# Swaps in a Nanobody Against a CMP/dCMP-Type Deaminase Domain-Containing Protein from Phaseoleae

The target was a CMP/dCMP-type deaminase domain-containing protein from Phaseoleae, possibly one domain of a longer chain.

Target sequence: MEDAAASANAAEDRENKFLTMAIEEAYKAVESGHGRPFGAVIVRNDEILSSCHNMVVRNADPTAHAEITAIREACRKLNQVELADSEIYASCEPCPMCLSAIHFSKIKQKLR

Starting nanobody, the first reference: QVQLVESGGGSVQAGGSLRLSCAASGVTFSDYMVGWFRQAPGKQREFVAAISKGGDRTYYADSVKGRFTITRDNAKNTMYLQMDSLKPEDTAVYYCNAMLVRSYYDASVYWGQGTQVTVSS

Predicted starting complex, target first:
Amino acid sequence: MEDAAASANAAEDRENKFLTMAIEEAYKAVESGHGRPFGAVIVRNDEILSSCHNMVVRNADPTAHAEITAIREACRKLNQVELADSEIYASCEPCPMCLSAIHFSKIKQKLR
Amino acid sequence: QVQLVESGGGSVQAGGSLRLSCAASGVTFSDYMVGWFRQAPGKQREFVAAISKGGDRTYYADSVKGRFTITRDNAKNTMYLQMDSLKPEDTAVYYCNAMLVRSYYDASVYWGQGTQVTVSS
Repeated sequence: MEDAAASANAAEDRENKFLTMAIEEAYKAVESGHGRPFGAVIVRNDEILSSCHNMVVRNADPTAHAEITAIREACRKLNQVELADSEIYASCEPCPMCLSAIHFSKIKQKLR
Repeated sequence: QVQLVESGGGSVQAGGSLRLSCAASGVTFSDYMVGWFRQAPGKQREFVAAISKGGDRTYYADSVKGRFTITRDNAKNTMYLQMDSLKPEDTAVYYCNAMLVRSYYDASVYWGQGTQVTVSS
């Protein structure tokens, strides 16, 4: 019973670590002038595959949301078109476009 | 118009404590994720802590985890940063921040003017 509570705390701490990174990316987007305050982090087996933020302004690309940017970078790094066994952490709930991109990438979505 | 005013900064010896406050006007804080950043001379502004609009999640930079505690009092439209076990490395101007996201295309970030914290060894 106490082991179950300790396991839940460890999972929450792990989740909060990656959500914190996504929040930090959101602030970087605004500070750098790259885009709106949105960040995303893709993780596999506790390894950060990509940590990105909104690039809509910087890239002049209305689809360059944090999630889209993170998926593209992770796939490029791995030279793969799928991100199976990966998780994505985002600073805000993904929009319908980003949700579809997450689905096509085979990523397991995590809490914002 | 959102206005954020920080207070509670000052000088303290290493190992000491300070409590920063950030009072908001022109908006209701409960609609915002709010947080603290800091900037030391010659460095870029860095994230310190944030608390969700509901207050149910808190986020901390690794350098302050376990020493700093962020809280919010929505009834007073105020956010606090309790800083314990202060180190000279914590010396910086501390900025209050509020982030509102209504949609993927409607988002804003507001900053206070900053309050100085100086930690002497």

Structures and outcomes alike were computed by a structural model, not measured; they are likely but unverified. Residues are numbered sequentially along each chain.

## R57→I / D106→N

The first variant changed R57, in CDR2, and D106, in CDR3. The short version for R57→I/D106→N: likely much worse binding. In the reference, R57 formed a salt bridge with target E15, while D106 only grazed target R36. The model found no convincing placement for the variant, so its new contacts cannot be read. Isoleucine has no charge to offer E15, which may have contributed, but the two swaps were not separated. The reference stayed as it was.

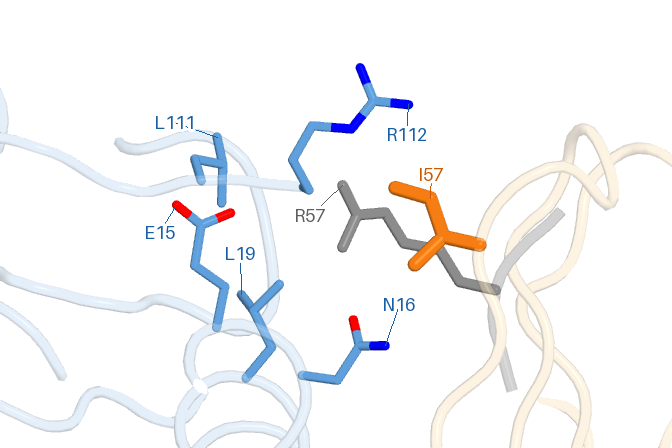
Close-up of R57→I, with the old side chain in gray, the new one in orange and target residues E15, N16, L19, L111 and R112 in blue. Only one of the repeated predictions is pictured each time, with dashes for its possible hydrogen bonds; the text goes by what most predictions agree on, which may be fewer bonds.

## Y59→G / Y105→G

This variant replaced two binder tyrosines with glycine, Y59 in CDR2 and Y105 in CDR3. When Y59→G/Y105→G was modeled, the complex with the target was destabilized, a plain predicted loss. Y59 had packed against target L19 and I23. Y105 had packed against target R36 and hydrogen-bonded to it through its own backbone. Glycine has no side chain to pack with, so lost contact area is a reasonable inference, although the variant had no reliable pose and the share of each swap is unknown. Neither was kept.

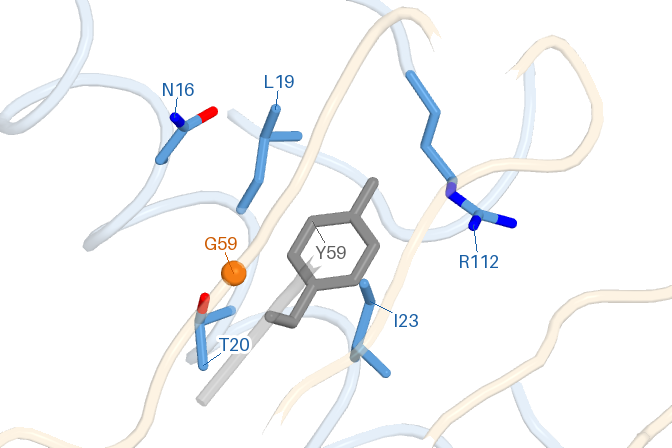
Close-up of Y59→G, with target residues N16, L19, T20, I23 and R112 drawn.

## V34→R / Y104→L

Here V34, in CDR1, became arginine and Y104, in CDR3, became leucine. Introduced into the reference, V34→R/Y104→L produced a plain predicted gain in binding to the target. V34 had made no steady contact with the target, and R34 only brushed target Y27. Y104 had been far busier: it packed on target F38, H65, E93, P94 and C95, its side chain hydrogen-bonded to the backbone of E93, P94 and C95, and its backbone hydrogen-bonded to R36. L104 kept only packing on R36.

The binder also shifted on the target. Binder W111 gained a hydrogen bond to E31, while V101 lost its packing on F38 and V109 its packing on P37. On balance, the listed contacts do not explain the gain. Both swaps were carried forward, and this variant became the reference.

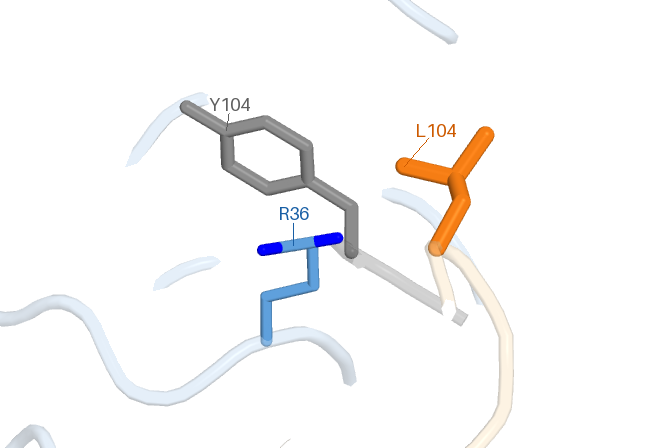
Close-up of Y104→L, with the old binder laid onto the new pose and target residue R36 drawn.

## R57→A / S108→I

The next variant paired R57→A in CDR2 with S108→I in CDR3. In terms of binding the target, R57→A/S108→I presumably made the binder far inferior to the reference. In the shifted pose, R57 sat near target R112, a residue of like charge, and S108 barely reached target V30. Removing the arginine should have relieved any repulsion, yet the predicted result was a large loss. The contacts do not explain this, and no dependable pose was found for the variant. The reference was retained.

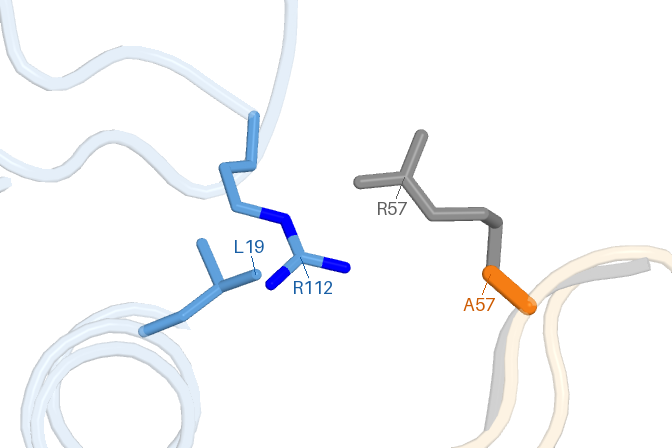
Close-up of R57→A, with the variant laid onto the earlier design's pose and target residues L19 and R112 drawn.

## M33→L / R57→Y

This variant joined a CDR1 swap, M33→L, to a CDR2 swap, R57→Y. M33→L/R57→Y vs. the reference, in predicted binding: a large advantage to the reference. M33 had packed on target I23, and R57 again lay close to R112. Leucine is also hydrophobic, so M33→L was a mild change in character, whereas R57→Y exchanged a positive charge for a neutral aromatic ring. That makes position 57 the more likely source of trouble, but only by inference, since the model gave no trustworthy pose. Neither swap was adopted.

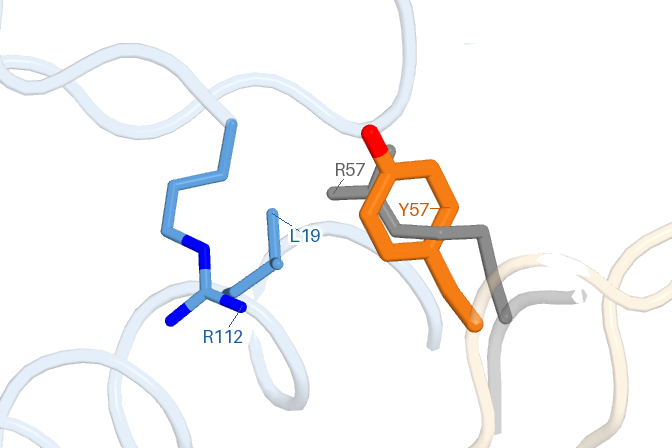
Close-up of R57→Y, with the variant laid onto the earlier design's pose and target residues L19 and R112 drawn.

## R57→Y / V101→M

R57→Y was modeled again, now with V101→M in CDR3. The short version for R57→Y/V101→M: likely much worse binding. V101 had packed on target P37, and R57 still sat near R112. Methionine keeps the hydrophobic character of valine, so it was not an obvious cause of so large a loss. With no confident placement for the variant, the effects of the two swaps could not be told apart. The reference remained in place.

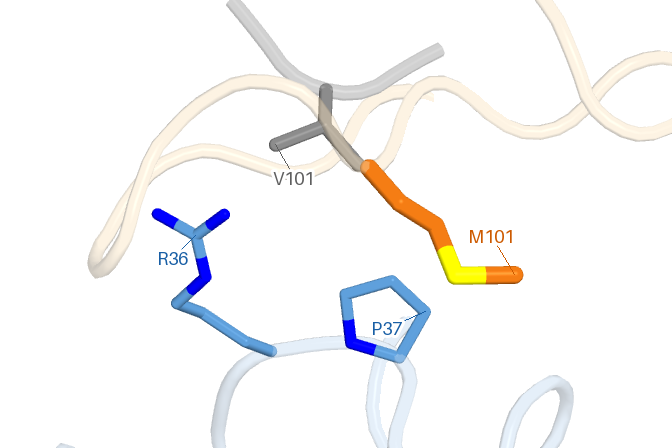
Close-up of V101→M, with the variant laid onto the earlier design's pose and target residues R36 and P37 drawn.

## Y32→K / Y105→P

Two binder tyrosines were replaced, Y32 in CDR1 by lysine and Y105 in CDR3 by proline. When Y32→K/Y105→P was modeled, the complex with the target was strongly destabilized. Y32 had packed on target P37, while Y105 made only slight contact with target V57. Lysine lacks the aromatic ring that tyrosine had set against the proline, which probably mattered, though no firm pose emerged to confirm it and Y105→P may have added to the loss. Both swaps were dropped.

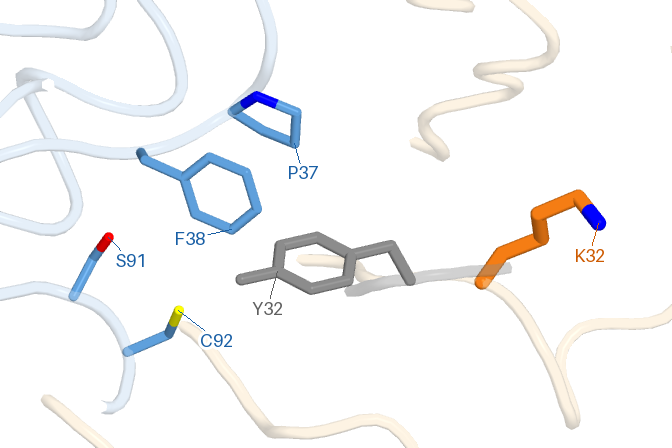
Close-up of Y32→K, with the variant laid onto the earlier design's pose and target residues P37, F38, S91 and C92 drawn.

## V101→M / R102→D

V101→M returned, this time with its CDR3 neighbor changed by R102→D. Introduced into the reference, V101→M/R102→D produced a plain predicted gain in binding to the target. V101 had packed on target P37 alone; M101 packed on both P37 and F38. The longer hydrophobic side chain plausibly helped by covering more of this nonpolar patch. Residue 102 had no steady target contact before or after, so any contribution from its change of charge is not visible in the contacts. Both swaps were carried forward in a new reference.

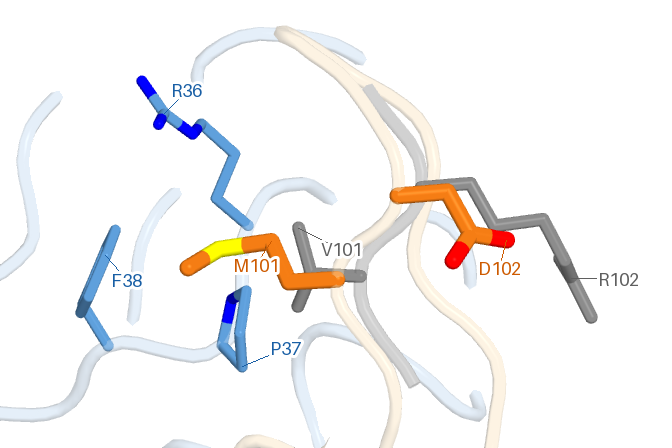
Close-up of V101→M and R102→D, with target residues R36, P37 and F38 drawn.

## R57→Y / V109→M

This variant combined R57→Y in CDR2 with V109→M in CDR3. In terms of binding the target, R57→Y/V109→M presumably made the binder far inferior to the reference. R57 had by now come to pack on R112 despite the like charges, and V109 packed on target Y27, V30 and E31. The variant had no credible pose, so neither set of contacts could be followed. The pair alone does not show which swap did the damage. The reference was unchanged.

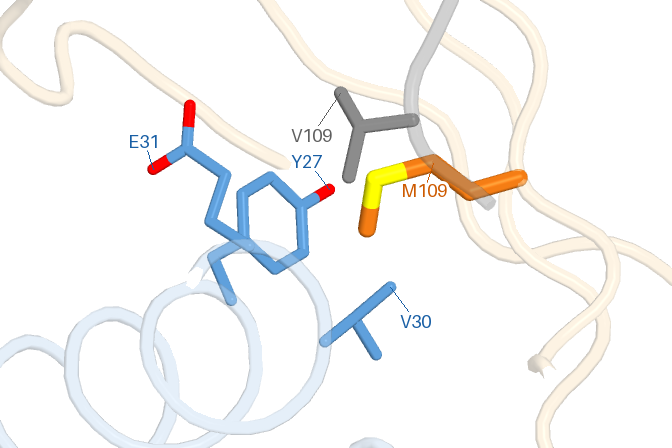
Close-up of V109→M, with target residues Y27, V30 and E31 drawn.

## T28→I / V109→M

V109→M was next paired with T28→I, in CDR1. T28→I/V109→M vs. the reference, in predicted binding: a tie. Residue 28 had no steady contact with the target as either threonine or isoleucine. M109 packed on Y27, V30 and E31, just as V109 had. One hydrophobic side chain standing in for another is consistent with the flat result. It also suggests that V109→M was not the main fault in the preceding variant. With no advantage predicted, the pair was not carried forward.

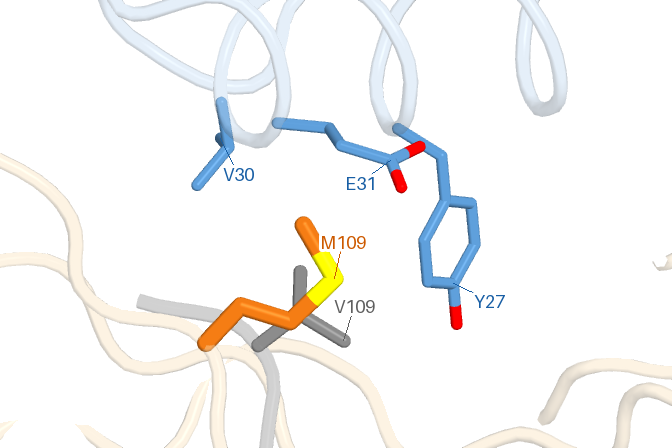
Close-up of V109→M, with target residues Y27, V30 and E31 drawn.

## Y32→R / A107→G

This variant changed Y32, in CDR1, to arginine and A107, in CDR3, to glycine. The short version for Y32→R/A107→G: likely much worse binding. In the reference, the Y32 side chain hydrogen-bonded to the backbone of target P37 and packed on the same residue, while A107 packed on target V30 and P37. Arginine, like lysine before it, put a positive charge where an aromatic ring had been, a likely handicap. A107→G also removed a small hydrophobic contact, and without a reliable pose the two effects stayed entangled. Neither swap was kept.

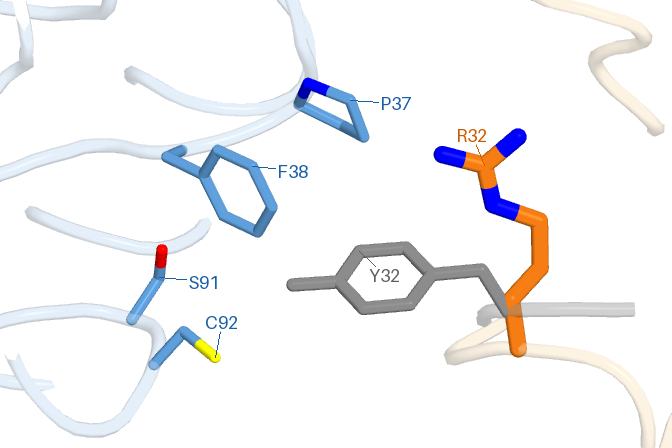
Close-up of Y32→R, with the variant laid onto the earlier design's pose and target residues P37, F38, S91 and C92 drawn.

## R57→S / V109→D

Here serine replaced R57 in CDR2 and aspartate replaced V109 in CDR3. When R57→S/V109→D was modeled, the complex with the target was strongly destabilized. R57 had packed on R112, and V109 had packed on Y27, V30 and E31. A negative charge at 109 would sit poorly beside V30 and the like-charged E31, which is a plausible reason for part of the loss. The swap at 57 may account for the rest, and no clear pose was available to settle the matter. The reference stood.

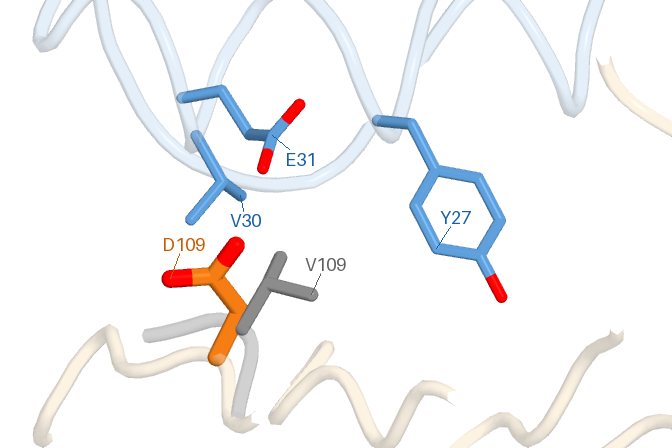
Close-up of V109→D, with the variant laid onto the earlier design's pose and target residues Y27, V30 and E31 drawn.

## Y59→G / Y105→F

Y59→G was modeled again, now beside the milder CDR3 swap Y105→F. Introduced into the reference, Y59→G/Y105→F produced a large predicted loss in binding to the target. Y59 had packed on target L19, T20 and I23, and Y105 on target V56 and V57. Phenylalanine keeps the aromatic ring of tyrosine, while glycine at 59 removes the side chain altogether, so Y59→G was probably the heavier blow. The model offered no sound pose to test that inference. Both swaps were left out.

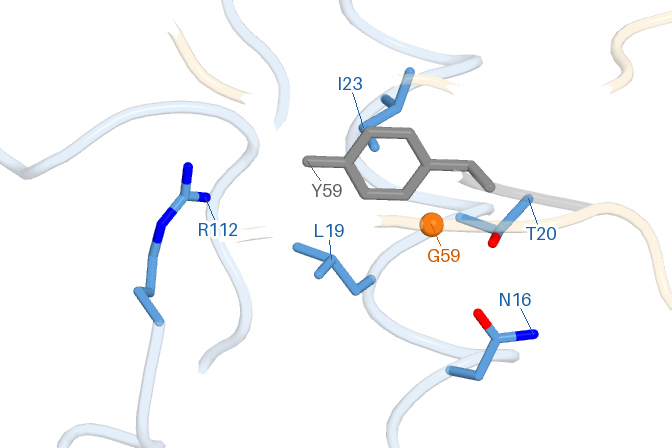
Close-up of Y59→G, with target residues N16, L19, T20, I23 and R112 drawn.

## R34→Y / Y105→D

This variant replaced the arginine at 34, in CDR1, with tyrosine, and Y105, in CDR3, with aspartate. In terms of binding the target, R34→Y/Y105→D presumably made the binder inferior to the reference, by a plain margin. R34 had only brushed Y27, and Y34 made no steady contact. Y105 had packed on V56 and V57, whereas D105 merely grazed R36; a charged side chain is a poor substitute for an aromatic one against two valines.

Other contacts moved too. Binder M33 gained packing on I23, but Y32 lost both its hydrogen bond to the P37 backbone and its packing there, and M101 lost F38. The reference was kept.

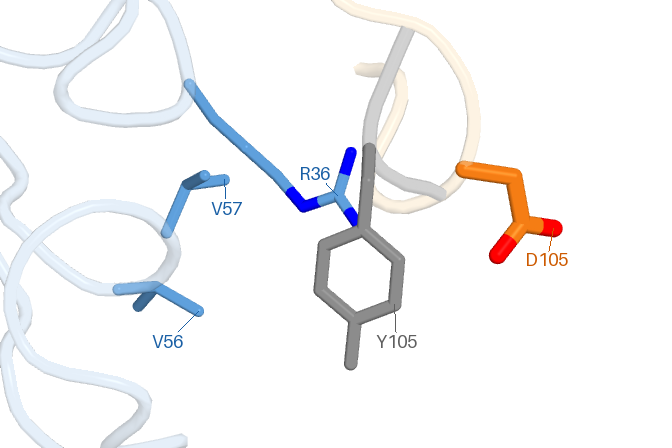
Close-up of Y105→D, with target residues R36, V56 and V57 drawn.

## M33→L / L104→W

M33→L reappeared in CDR1, joined by L104→W in CDR3. M33→L/L104→W vs. the reference, in predicted binding: a plain advantage to the variant. M33 had packed on Y27, and L33 packed on I23 instead. L104 had made a backbone hydrogen bond to R36, but W104 had no steady target contact.

The pose shifted again. Binder Y32 gained a hydrogen bond to S91 and packing on C92 but lost its packing on P37, and F47 gained packing on Y27. Binder K65 lost a salt bridge with target D13, and M101 lost its packing on P37. With gains and losses so mixed, the contacts do not single out a cause. Both swaps were carried forward in the new reference.

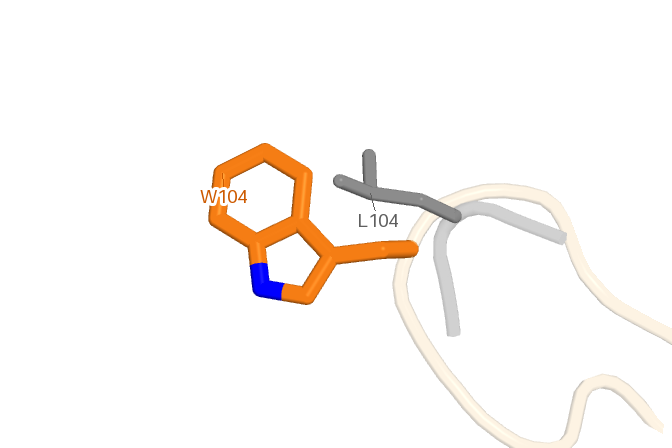
Close-up of L104→W, with the old binder laid onto the new pose and no target residue close enough to be drawn.

## T28→I / V109→M, second test

The same CDR1 and CDR3 pair was then placed in the updated reference. The short version for T28→I/V109→M this time: likely worse binding, by a plain margin. Residue 28 again had no steady contact. V109 had packed on V30 and P37; M109 kept V30 but exchanged P37 for Y27. Binder Y32 gained a hydrogen bond to the S91 backbone, yet lost those to the P37 backbone and to S91 itself, along with packing on F38. This weaker hold by Y32 may explain the loss. The pair was set aside.

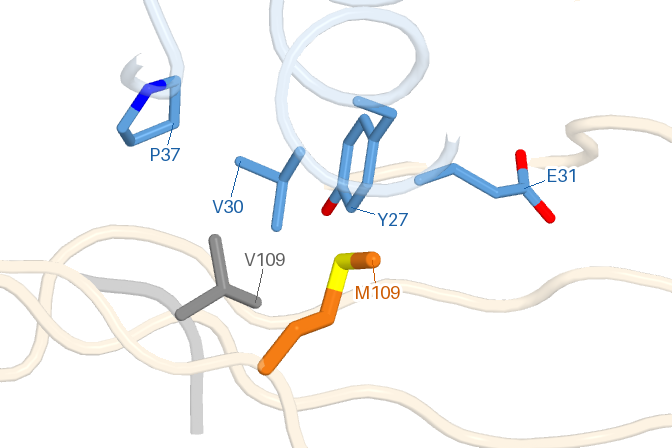
Close-up of V109→M, with target residues Y27, V30, E31 and P37 drawn.

## R57→Y / V109→M, second test

This CDR2 and CDR3 pair was also modeled in the updated reference. When R57→Y/V109→M was introduced there, the predicted complex with the target was strongly destabilized. R57 had lightly touched target N16, L19 and R112, and Y57 touched only R112. M109 again exchanged P37 for Y27 while holding V30. Such small changes in contact do not explain so large a loss. It was predicted to be larger than when V109→M accompanied T28→I, which points toward position 57 without proving it. The reference was retained.

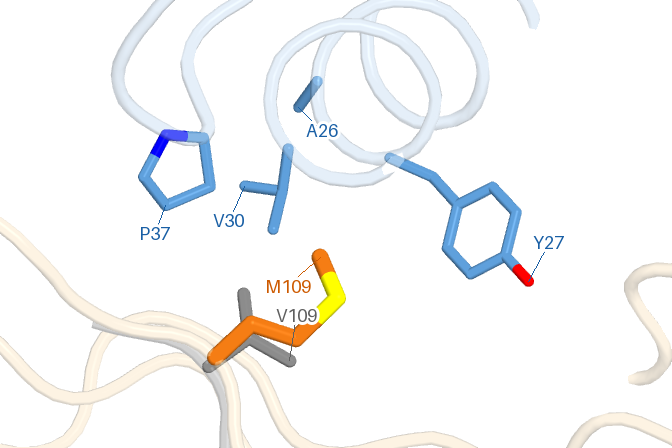
Close-up of V109→M, with target residues A26, Y27, V30 and P37 drawn.

## The final design

The overall best was therefore the variant that introduced M33→L/L104→W. Relative to the starting nanobody it carried M33→L, V34→R, V101→M, R102→D and Y104→W. It was predicted to bind far better than the start, with moderate confidence in the modeled interface.

Final sequence: QVQLVESGGGSVQAGGSLRLSCAASGVTFSDYLRGWFRQAPGKQREFVAAISKGGDRTYYADSVKGRFTITRDNAKNTMYLQMDSLKPEDTAVYYCNAMLMDSWYDASVYWGQGTQVTVSS

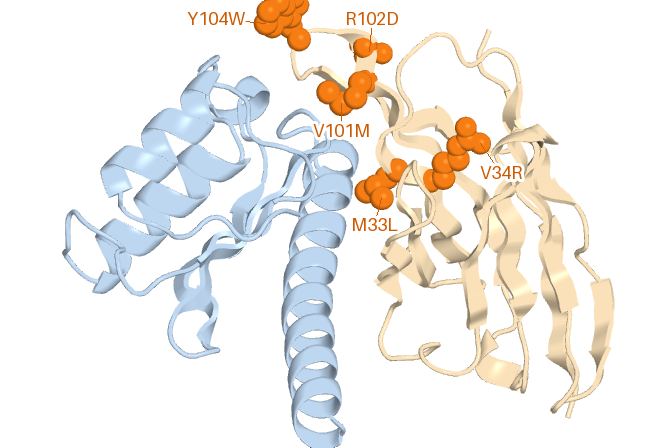
The whole final complex, with the target in pale blue, the binder in pale orange and the side chains that differ from the start shown as orange spheres.

## What this target wants from a binder

The predictions favor a largely hydrophobic and aromatic binder surface. In the final model, binder F37, F47, N97 and M99 gathered around target Y27, with N97 adding a hydrogen bond. None of these four was varied, so their importance rests on contacts alone.

Position 59 appears to need a large aromatic side chain: Y59 covered N16, L19, T20 and I23, and both variants with glycine there were predicted to be worse. Position 32 likewise favors tyrosine, which can pack on F38, S91 and C92 and also hydrogen-bond. Lysine and arginine there both accompanied large predicted losses. Each of these variants carried a second swap, so some doubt remains.

At 33 and 101, medium-sized hydrophobic residues suit the site. L33 packed on I23 and M101 on F38 and C92, and both swaps belonged to predicted gains once they were no longer paired with a change at 57. At 109, valine is the safer choice: methionine ranged from neutral to worse, and aspartate appeared only in a much weaker variant.

R57 is best left alone. Isoleucine, alanine, serine and tyrosine all accompanied large predicted losses, although the contacts never fully showed why. Y105 also merits caution, since none of its replacements appeared in an improved variant. D106 formed a salt bridge with R36 in the final model, which favors keeping an acid there, though its only swap was tied to one at 57.

Position 104 teaches restraint. Tyrosine gave way to leucine and then tryptophan in improved variants, even as direct contacts disappeared. The predictions favor the final combination, but they do not show what residue 104 contributes by itself.